# Shaping a minibinder against an archaeal CheY protein

A tyrosine, set just after a proline in a surface loop, marks one edge of this site on the putative chemotaxis protein CheY from Nitrosopumilus. Beside it runs a helix bearing acidic residues, threonines and leucines. None of these binders was made or tested; their structures and binding effects are all predictions.

Target: MNKKGTILVADDDSAVLDTTSTLLELFGFDVVQARNGLETISKYKEHKPGLVFLDVKMPKLDGYRTFFEIEKEFPDAKIIFMTAHADYSEWQKAKSKNALELIEKPYSAEKLKELAKKFYAKK

Starting binder: SWKKKLKRVEKYEKKLKKYKKKAKKKGKYDKKAQTMFSNLEVLVPKAKKLIKKMKNDGDKEAARLVKKILKVFKRRLGP

Folding the sequences together gives this model.
Amino acid sequence: MNKKGTILVADDDSAVLDTTSTLLELFGFDVVQARNGLETISKYKEHKPGLVFLDVKMPKLDGYRTFFEIEKEFPDAKIIFMTAHADYSEWQKAKSKNALELIEKPYSAEKLKELAKKFYAKK
Amino acid sequence: SWKKKLKRVEKYEKKLKKYKKKAKKKGKYDKKAQTMFSNLEVLVPKAKKLIKKMKNDGDKEAARLVKKILKVFKRRLGP
């Protein structure tokens, strides 16, 4: 298998996690999953993924709070938000700290592939 | 065998259409459900293409990916 690197997918919905992760694996990435914001931070530190797809509405710590915690320690983290409801105020704050994109649910497999190819940090 | 795997994919394709209609009727077709169904719908033709590679080329990576896709179908749509 020609692996392109590691992507972290964070979403509290197991069906979204399961199916999105499978698509990214088909695109050639290893995938690490997280089901809440605290788990996302822990997995980020452990795996140092080249890209994160981060759900906004998650238990324990929401996606915006999760982003800002990661950004404090890892200011170059590559993070794309996924949301059912855009909150422009919170998004503008995240964008000013170099969050990459905000995409709305439902997102297509083609958009997911496009973003992974565009933003994944290869070294 | 590739024939057995193709029959399973075709069964899940039918289940997917049925479950999508059911979710819409029950008002359980929110944005997360829409994402799941959209992803599963893309996985159907990808699985069929990979099964052709198994059949024609003996492609072991294609076989591994088909197994992953079938596991996702089973988890999300049931046996």
């Amino acid at each position: 298998m020609n692996k392109k690197g590691t992507i972290l997918v964070a979403d509290d919905d197991s069906a979204v996690l399961d199916t999105t992760s499978t698509l990214l694996e088909l695109f050639g990435f290893d995938v690490v999953q997280a089901r809440n914001g605290l788990e996302t931070i822990s997995k980020y530190k452990e795996h140092k993924p080249g890209l994160v797809f981060l759900d906004v509405k998650m238990p324990k710590l929401d996606g915006y709070r999760t982003f800002f915690e990661i950004e404090k320690e890892f200011p170059d983290a590559k993070i794309i938000f996924m949301t059912a409801h855009a909150d422009y105020s919170e998004w503008q704050k995240a964008k000013s700290k170099n969050a990459l994109e905000l995409i709305e649910k439902p997102y297509s497999a083609e958009k997911l592939k496009e973003l992974a190819k565009k933003f994944y940090a290869k070294k | 065998s590739w024939k057995k795997k193709l029959k399973r994919v075709e069964k899940y394709e039918k289940k997917l259409k049925k479950y999508k209609k059911k979710a819409k009727k029950k008002g359980k077709y929110d944005k997360k459900a829409q994402t799941m169904f959209s992803n599963l719908e893309v996985l159907v033709p990808k699985a069929k293409k990979l099964i052709k590679k198994m059949k024609n080329d003996g492609d072991k990576e294609a076989a591994r990916l088909v197994k992953k896709i079938l596991k996702v179908f089973k988890r999300r749509l049931g046996p």

The binder's second helix ran from the target's Y107 loop across T19 to L26, while its third faced D18, T22 and E25. Below, mutations are always in the binder, and the residues they touch belong to the target.

## Along the second helix

Trial 1, T35V/K46F/R76F, changed a threonine against V16, P106 and Y107, a lysine on L26, and an arginine hydrogen-bonded to S14 and paired with D18. The complex was predicted to be about as stable as before, so the starting design stayed. V35 added K105 and F46 added F27, perhaps offsetting the polar bonds that F76 gave up.

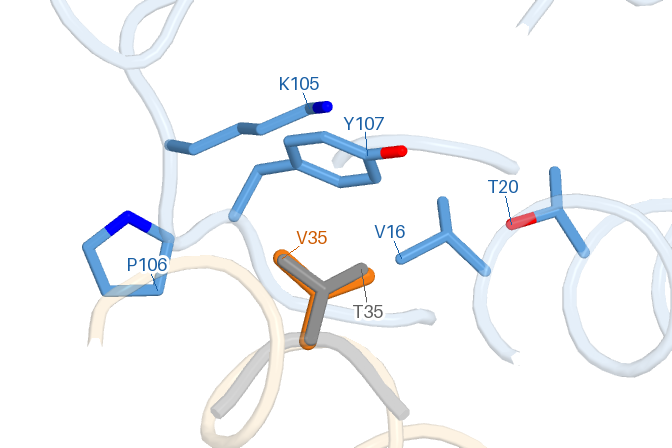
T35V beside the target's V16, P106 and Y107, with the old side chain gray, the new one orange and target residues blue. The close-ups each come from a single predicted structure, whose polar contacts are dashed; a bond that most other predictions lack is treated as absent in the text.

Trial 2, M36K/L43Q, replaced residues resting on A15 and on T22 and L23, respectively. Predicted affinity fell sharply. No reliable pose emerged, possibly because polar groups suited these nonpolar contacts poorly.

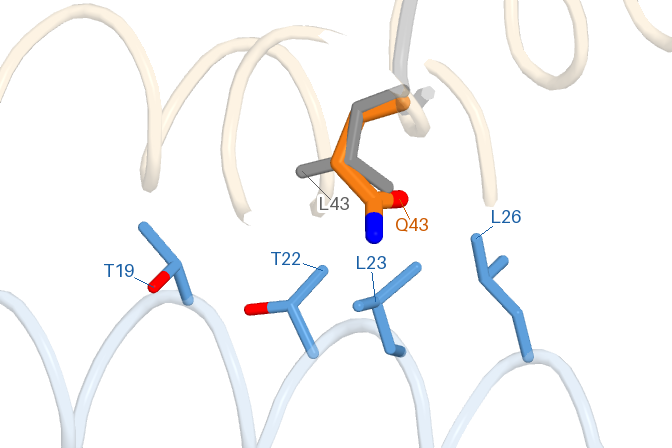
L43Q overlaid on the earlier pose, near the target's T22, L23 and L26.

Trial 3, Q34M/S38T/E61Q, altered a glutamine on P106 and residues grazing Y107 and M1. The variant was dropped as a weaker predicted binder. M34 kept P106, T38 only brushed the loop and Q61 had no steady partner, which hardly explained the decline.

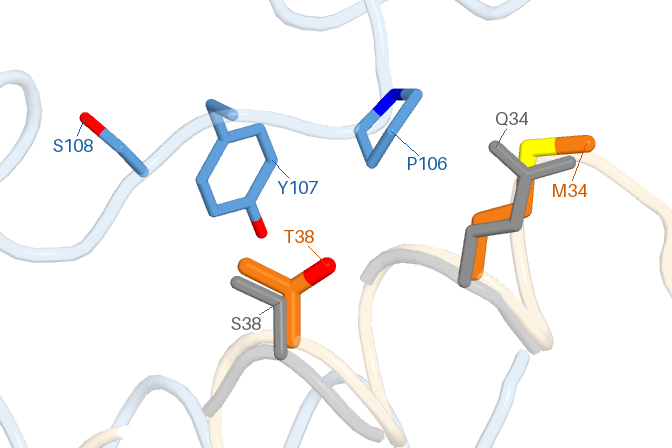
Q34M/S38T beside the target's P106, Y107 and S108.

In trial 4, N39H/L43E/E61S, the asparagine had hydrogen-bonded to T19 and T20, the leucine had covered T22 and L23, and the glutamate had grazed M1. The modelled complex was far less stable. It had no dependable pose; crowding the threonines and burying a charge beside L23 were both plausible causes.

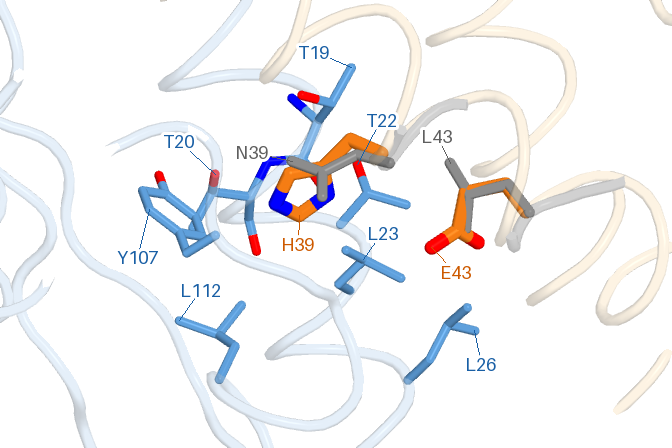
N39H/L43E overlaid on the earlier pose, near the target's T19, T20 and L23.

Trial 5, N39S/E61R/R76P, changed the same asparagine and glutamate, plus the arginine paired with D18. This greatly weakened predicted affinity. S39 touched T19 without either hydrogen bond, probably being too short, and R61 only skimmed the target. P76 lost steady contact and may have disturbed its helix.

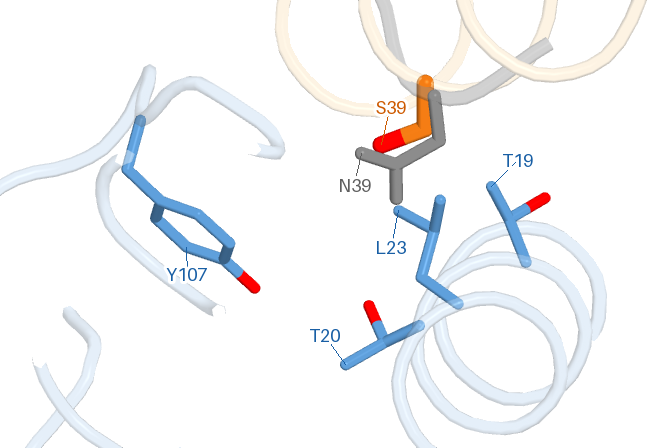
N39S facing the target's T19, T20 and L23.

Trial 6, K32P/T35I/K46F, revisited the threonine on V16 and the lysine on L26. It also replaced a lysine that paired with D11, D12 and D55 but lay near the like-charged K105. The variant was predicted to bind better and became the best design so far. P32 touched only D13, I35 added K105 and F46 lay on F27. Nonpolar packing and relief of repulsion may have outweighed the lost salt bridges, though no mutation could be credited alone.

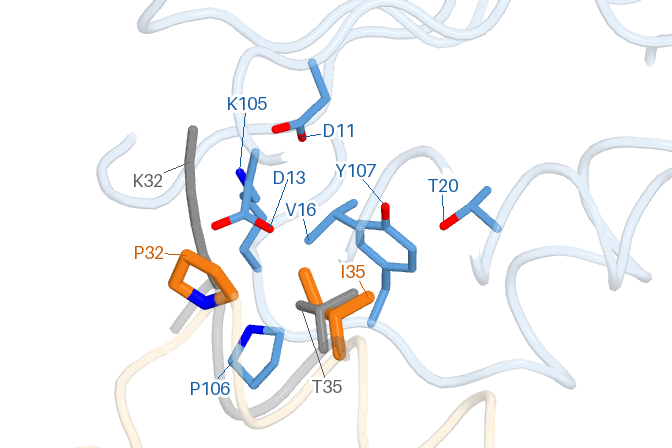
T35I and K32P near the target's D13, V16, K105 and Y107.

## Around the target's threonines

Trial 7, D59S/V72I, changed a loop aspartate with no steady partner and a valine now on D18 and T19. With these, the complex was expected to be much less stable. I72 added T22, but the binder's distant K31 let go of A84 and K105, suggesting that extra bulk had disturbed the fit.

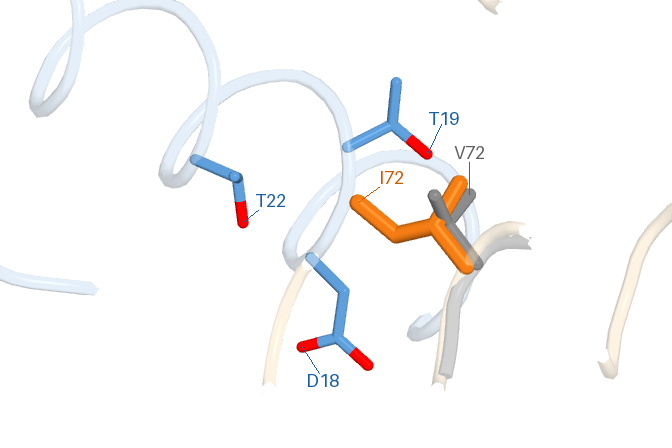
V72I near the target's D18, T19 and T22, with the old binder overlaid on the new pose.

Trial 8, K18R/Y19N/V72I, combined that valine mutation with two at first-helix positions lacking steady target contact. Computed affinity dropped steeply. The pose shifted, I72 touched only D18, and the binder's K31 again lost its hydrogen bond to A84. Suspicion fell on I72, although losing the binder's Y19 could have affected its fold.

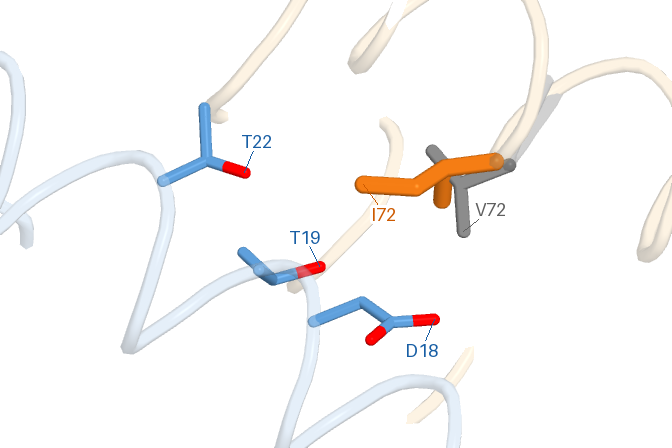
V72I beside the target's D18, T19 and T22, with the old binder superimposed on the new pose.

Trial 9, N39D/L40M/V72T, altered three residues touching T19. The variant was set aside as a far weaker predicted binder. All three still reached T19, but the hydrogen bonds from position 39 vanished. Aspartate lacks asparagine's donor group, which may have mattered here.

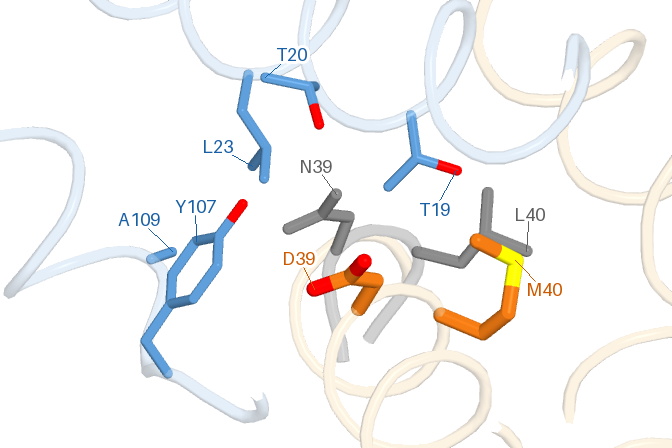
N39D/L40M near the target's T19, T20 and L23.

Trial 10, S38V/F46I/K68R, replaced a serine brushing S108 and A109, the phenylalanine on F27 and a lysine paired with E25. The predicted complex was greatly destabilized. Without a trustworthy pose the cause stayed unclear, though losing the aromatic contact was one candidate.

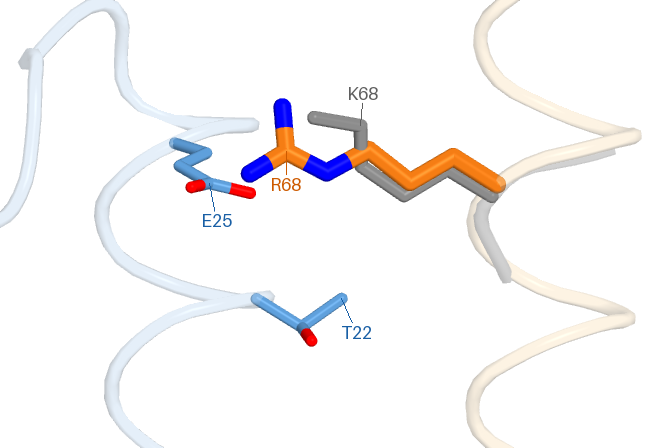
K68R overlaid on the earlier pose, near the target's T22 and E25.

Trial 11, N39Q/V42I/F46M, changed the asparagine bonded to T19 and T20, a valine on A109 and the phenylalanine on F27. Modelled affinity suffered badly. Q39 bonded only to T19, I42 moved to L23 and S108, and M46 lay on L23 and L26. Glutamine's extra length probably fitted the threonine pair less well.

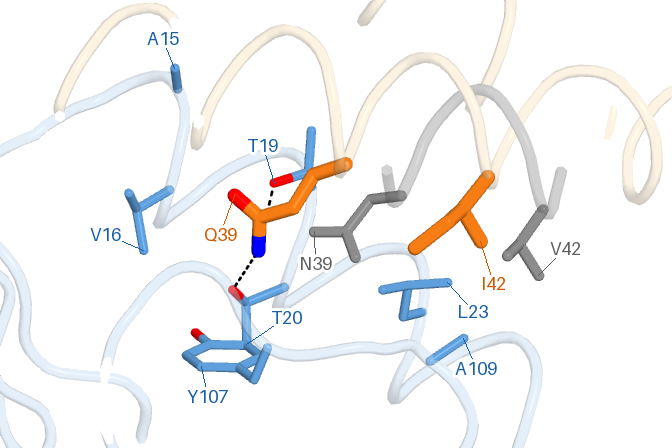
N39Q/V42I near the target's T19, T20, L23 and A109.

## The third helix and its neighbours

Trial 12, K31R/R75D/R76M, replaced the lysine hydrogen-bonded to the A84 backbone and both arginines paired with D18. The variant was discarded, with much worse predicted binding. R31 found no steady partner, M76 merely grazed A15, and D75 brought a negative charge near D18, probably turning attraction into repulsion.

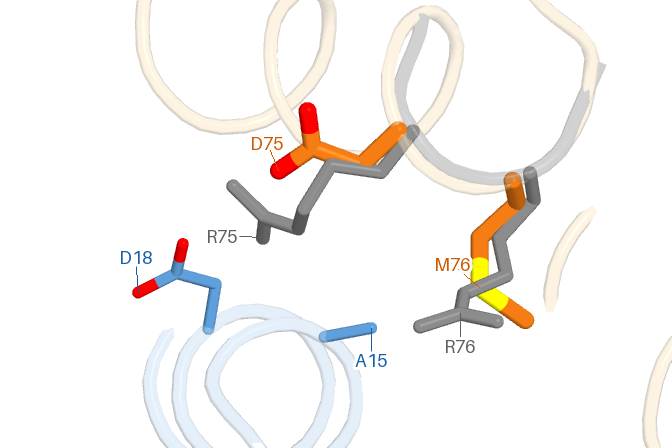
R76M/R75D near the target's A15 and D18, with the old binder overlaid on the new pose.

Trial 13, I69V/R75Y, changed an isoleucine on L26 and one arginine paired with D18. The computed complex became far less stable. V69 only brushed T22 and L26, while Y75 rested on A15, so thinner packing and a missing salt bridge may both have contributed.

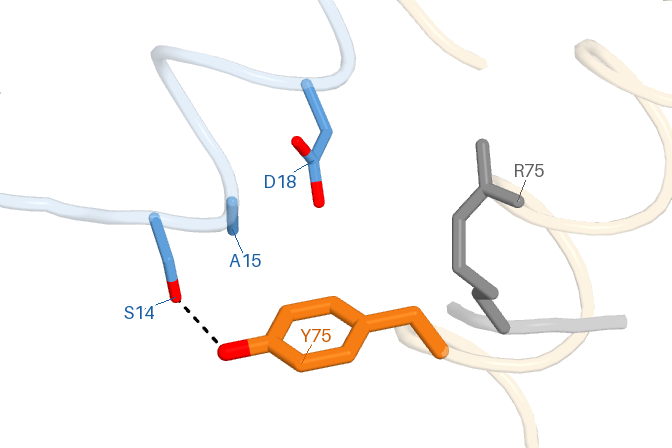
R75Y beside the target's S14, A15 and D18.

Trial 14, L40I/L65M, replaced leucines on T19 and L26. This cut predicted affinity severely. M65 kept L26, but I40 scarcely reached T19, the pose shifted and the binder's K31 left A84 and K105. Side-chain shape apparently mattered, since both replacements were still hydrophobic.

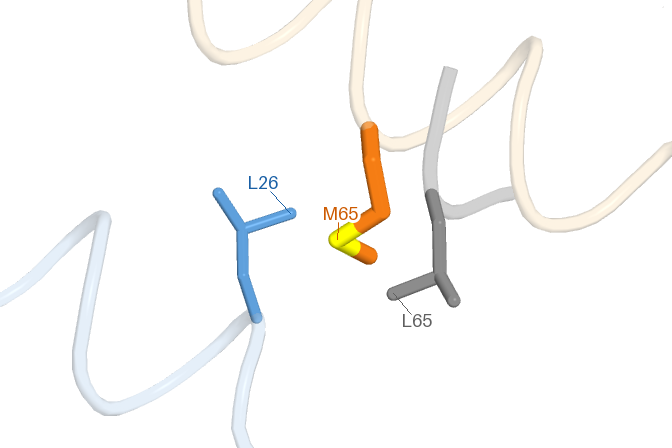
L65M next to the target's L26.

Trial 15, L43V/I69L/R75N, altered the leucine on T22 and L23, the isoleucine on L26 and an arginine paired with D18. The variant was dropped, predicted to bind far worse. V43 and N75 just grazed L23 and D18, respectively, and L69 moved to T22. The shorter side chains likely lacked reach.

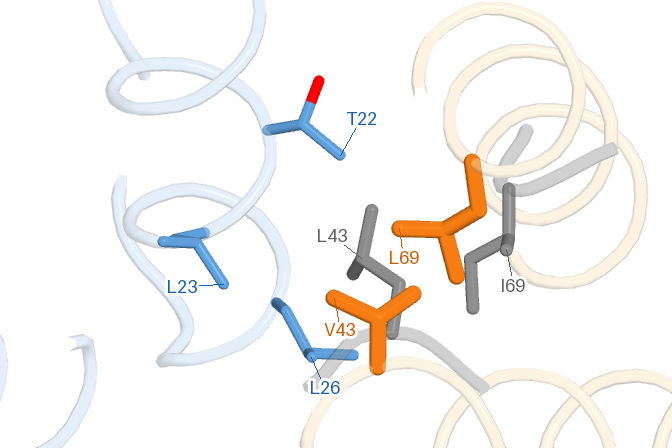
L43V/I69L near the target's T22, L23 and L26.

Trial 16, P45G/D59S, changed a second-helix proline and the loop aspartate, neither in steady target contact. The complex was predicted to be more stable, making this the best design so far. The new residues had no steady partners either, but the binder's F46 gained L23 and its V72 moved from T19 to T22. Removing proline may have let the helix settle. The presence of D59S here also pointed to V72I as the likelier problem in trial 7.

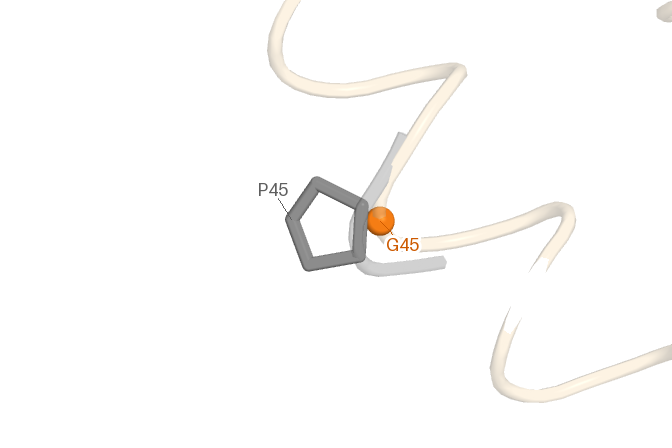
P45G, with no target residue close enough to be drawn.

Trial 17, V72N/R75K, changed the valine now on T22 and an arginine paired with D18. Predicted affinity weakened. N72 hydrogen-bonded to T19 and T22 and K75 kept the salt bridge, but the pose shifted and the binder's K31 slipped off K105 and P106. The new bonds apparently did not repay the lost packing.

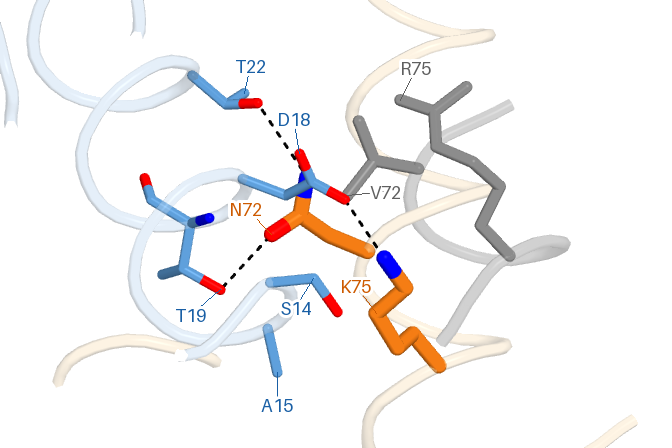
V72N/R75K near the target's D18, T19 and T22, with the old binder overlaid on the new pose.

## What the target wants

The best design overall came from trial 16 and carried K32P/T35I/P45G/K46F/D59S. It was predicted to bind better than the start, with a confidently modelled interface.

Final binder: SWKKKLKRVEKYEKKLKKYKKKAKKKGKYDKPAQIMFSNLEVLVGFAKKLIKKMKNDGSKEAARLVKKILKVFKRRLGP

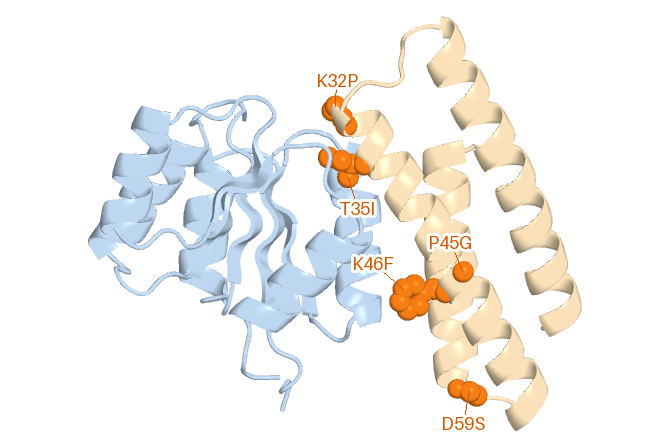
The final complex, with the target pale blue, the binder pale orange and side chains that differ from the start as orange spheres.

Mutations always came in groups, so preferences at single positions remain inferences. At the target's loop end, the predictions favored the binder's K31 bonding to the A84 backbone, P32 on D13, and a nonpolar I35 against V16, P106 and Y107. In the centre, they favored N39 bonding to both T19 and T20, flanked by L40 on T19 and a compact V72 on T22.

The target's L23, L26 and F27 were best matched by hydrophobic binder residues: V42, L43, the aromatic F46, L65 and I69. Its acidic edge suited positive charges, with the binder's R75 and R76 at D18 and K68 at E25, although losing R76 was tolerated in one combination.

The predictions argued against polar or shorter residues at binder position 43, replacing N39, enlarging V72 or making it polar, and removing the positive charge at 75. They also favored glycine over proline at 45, alongside serine at 59, so positions without target contact deserve attention too.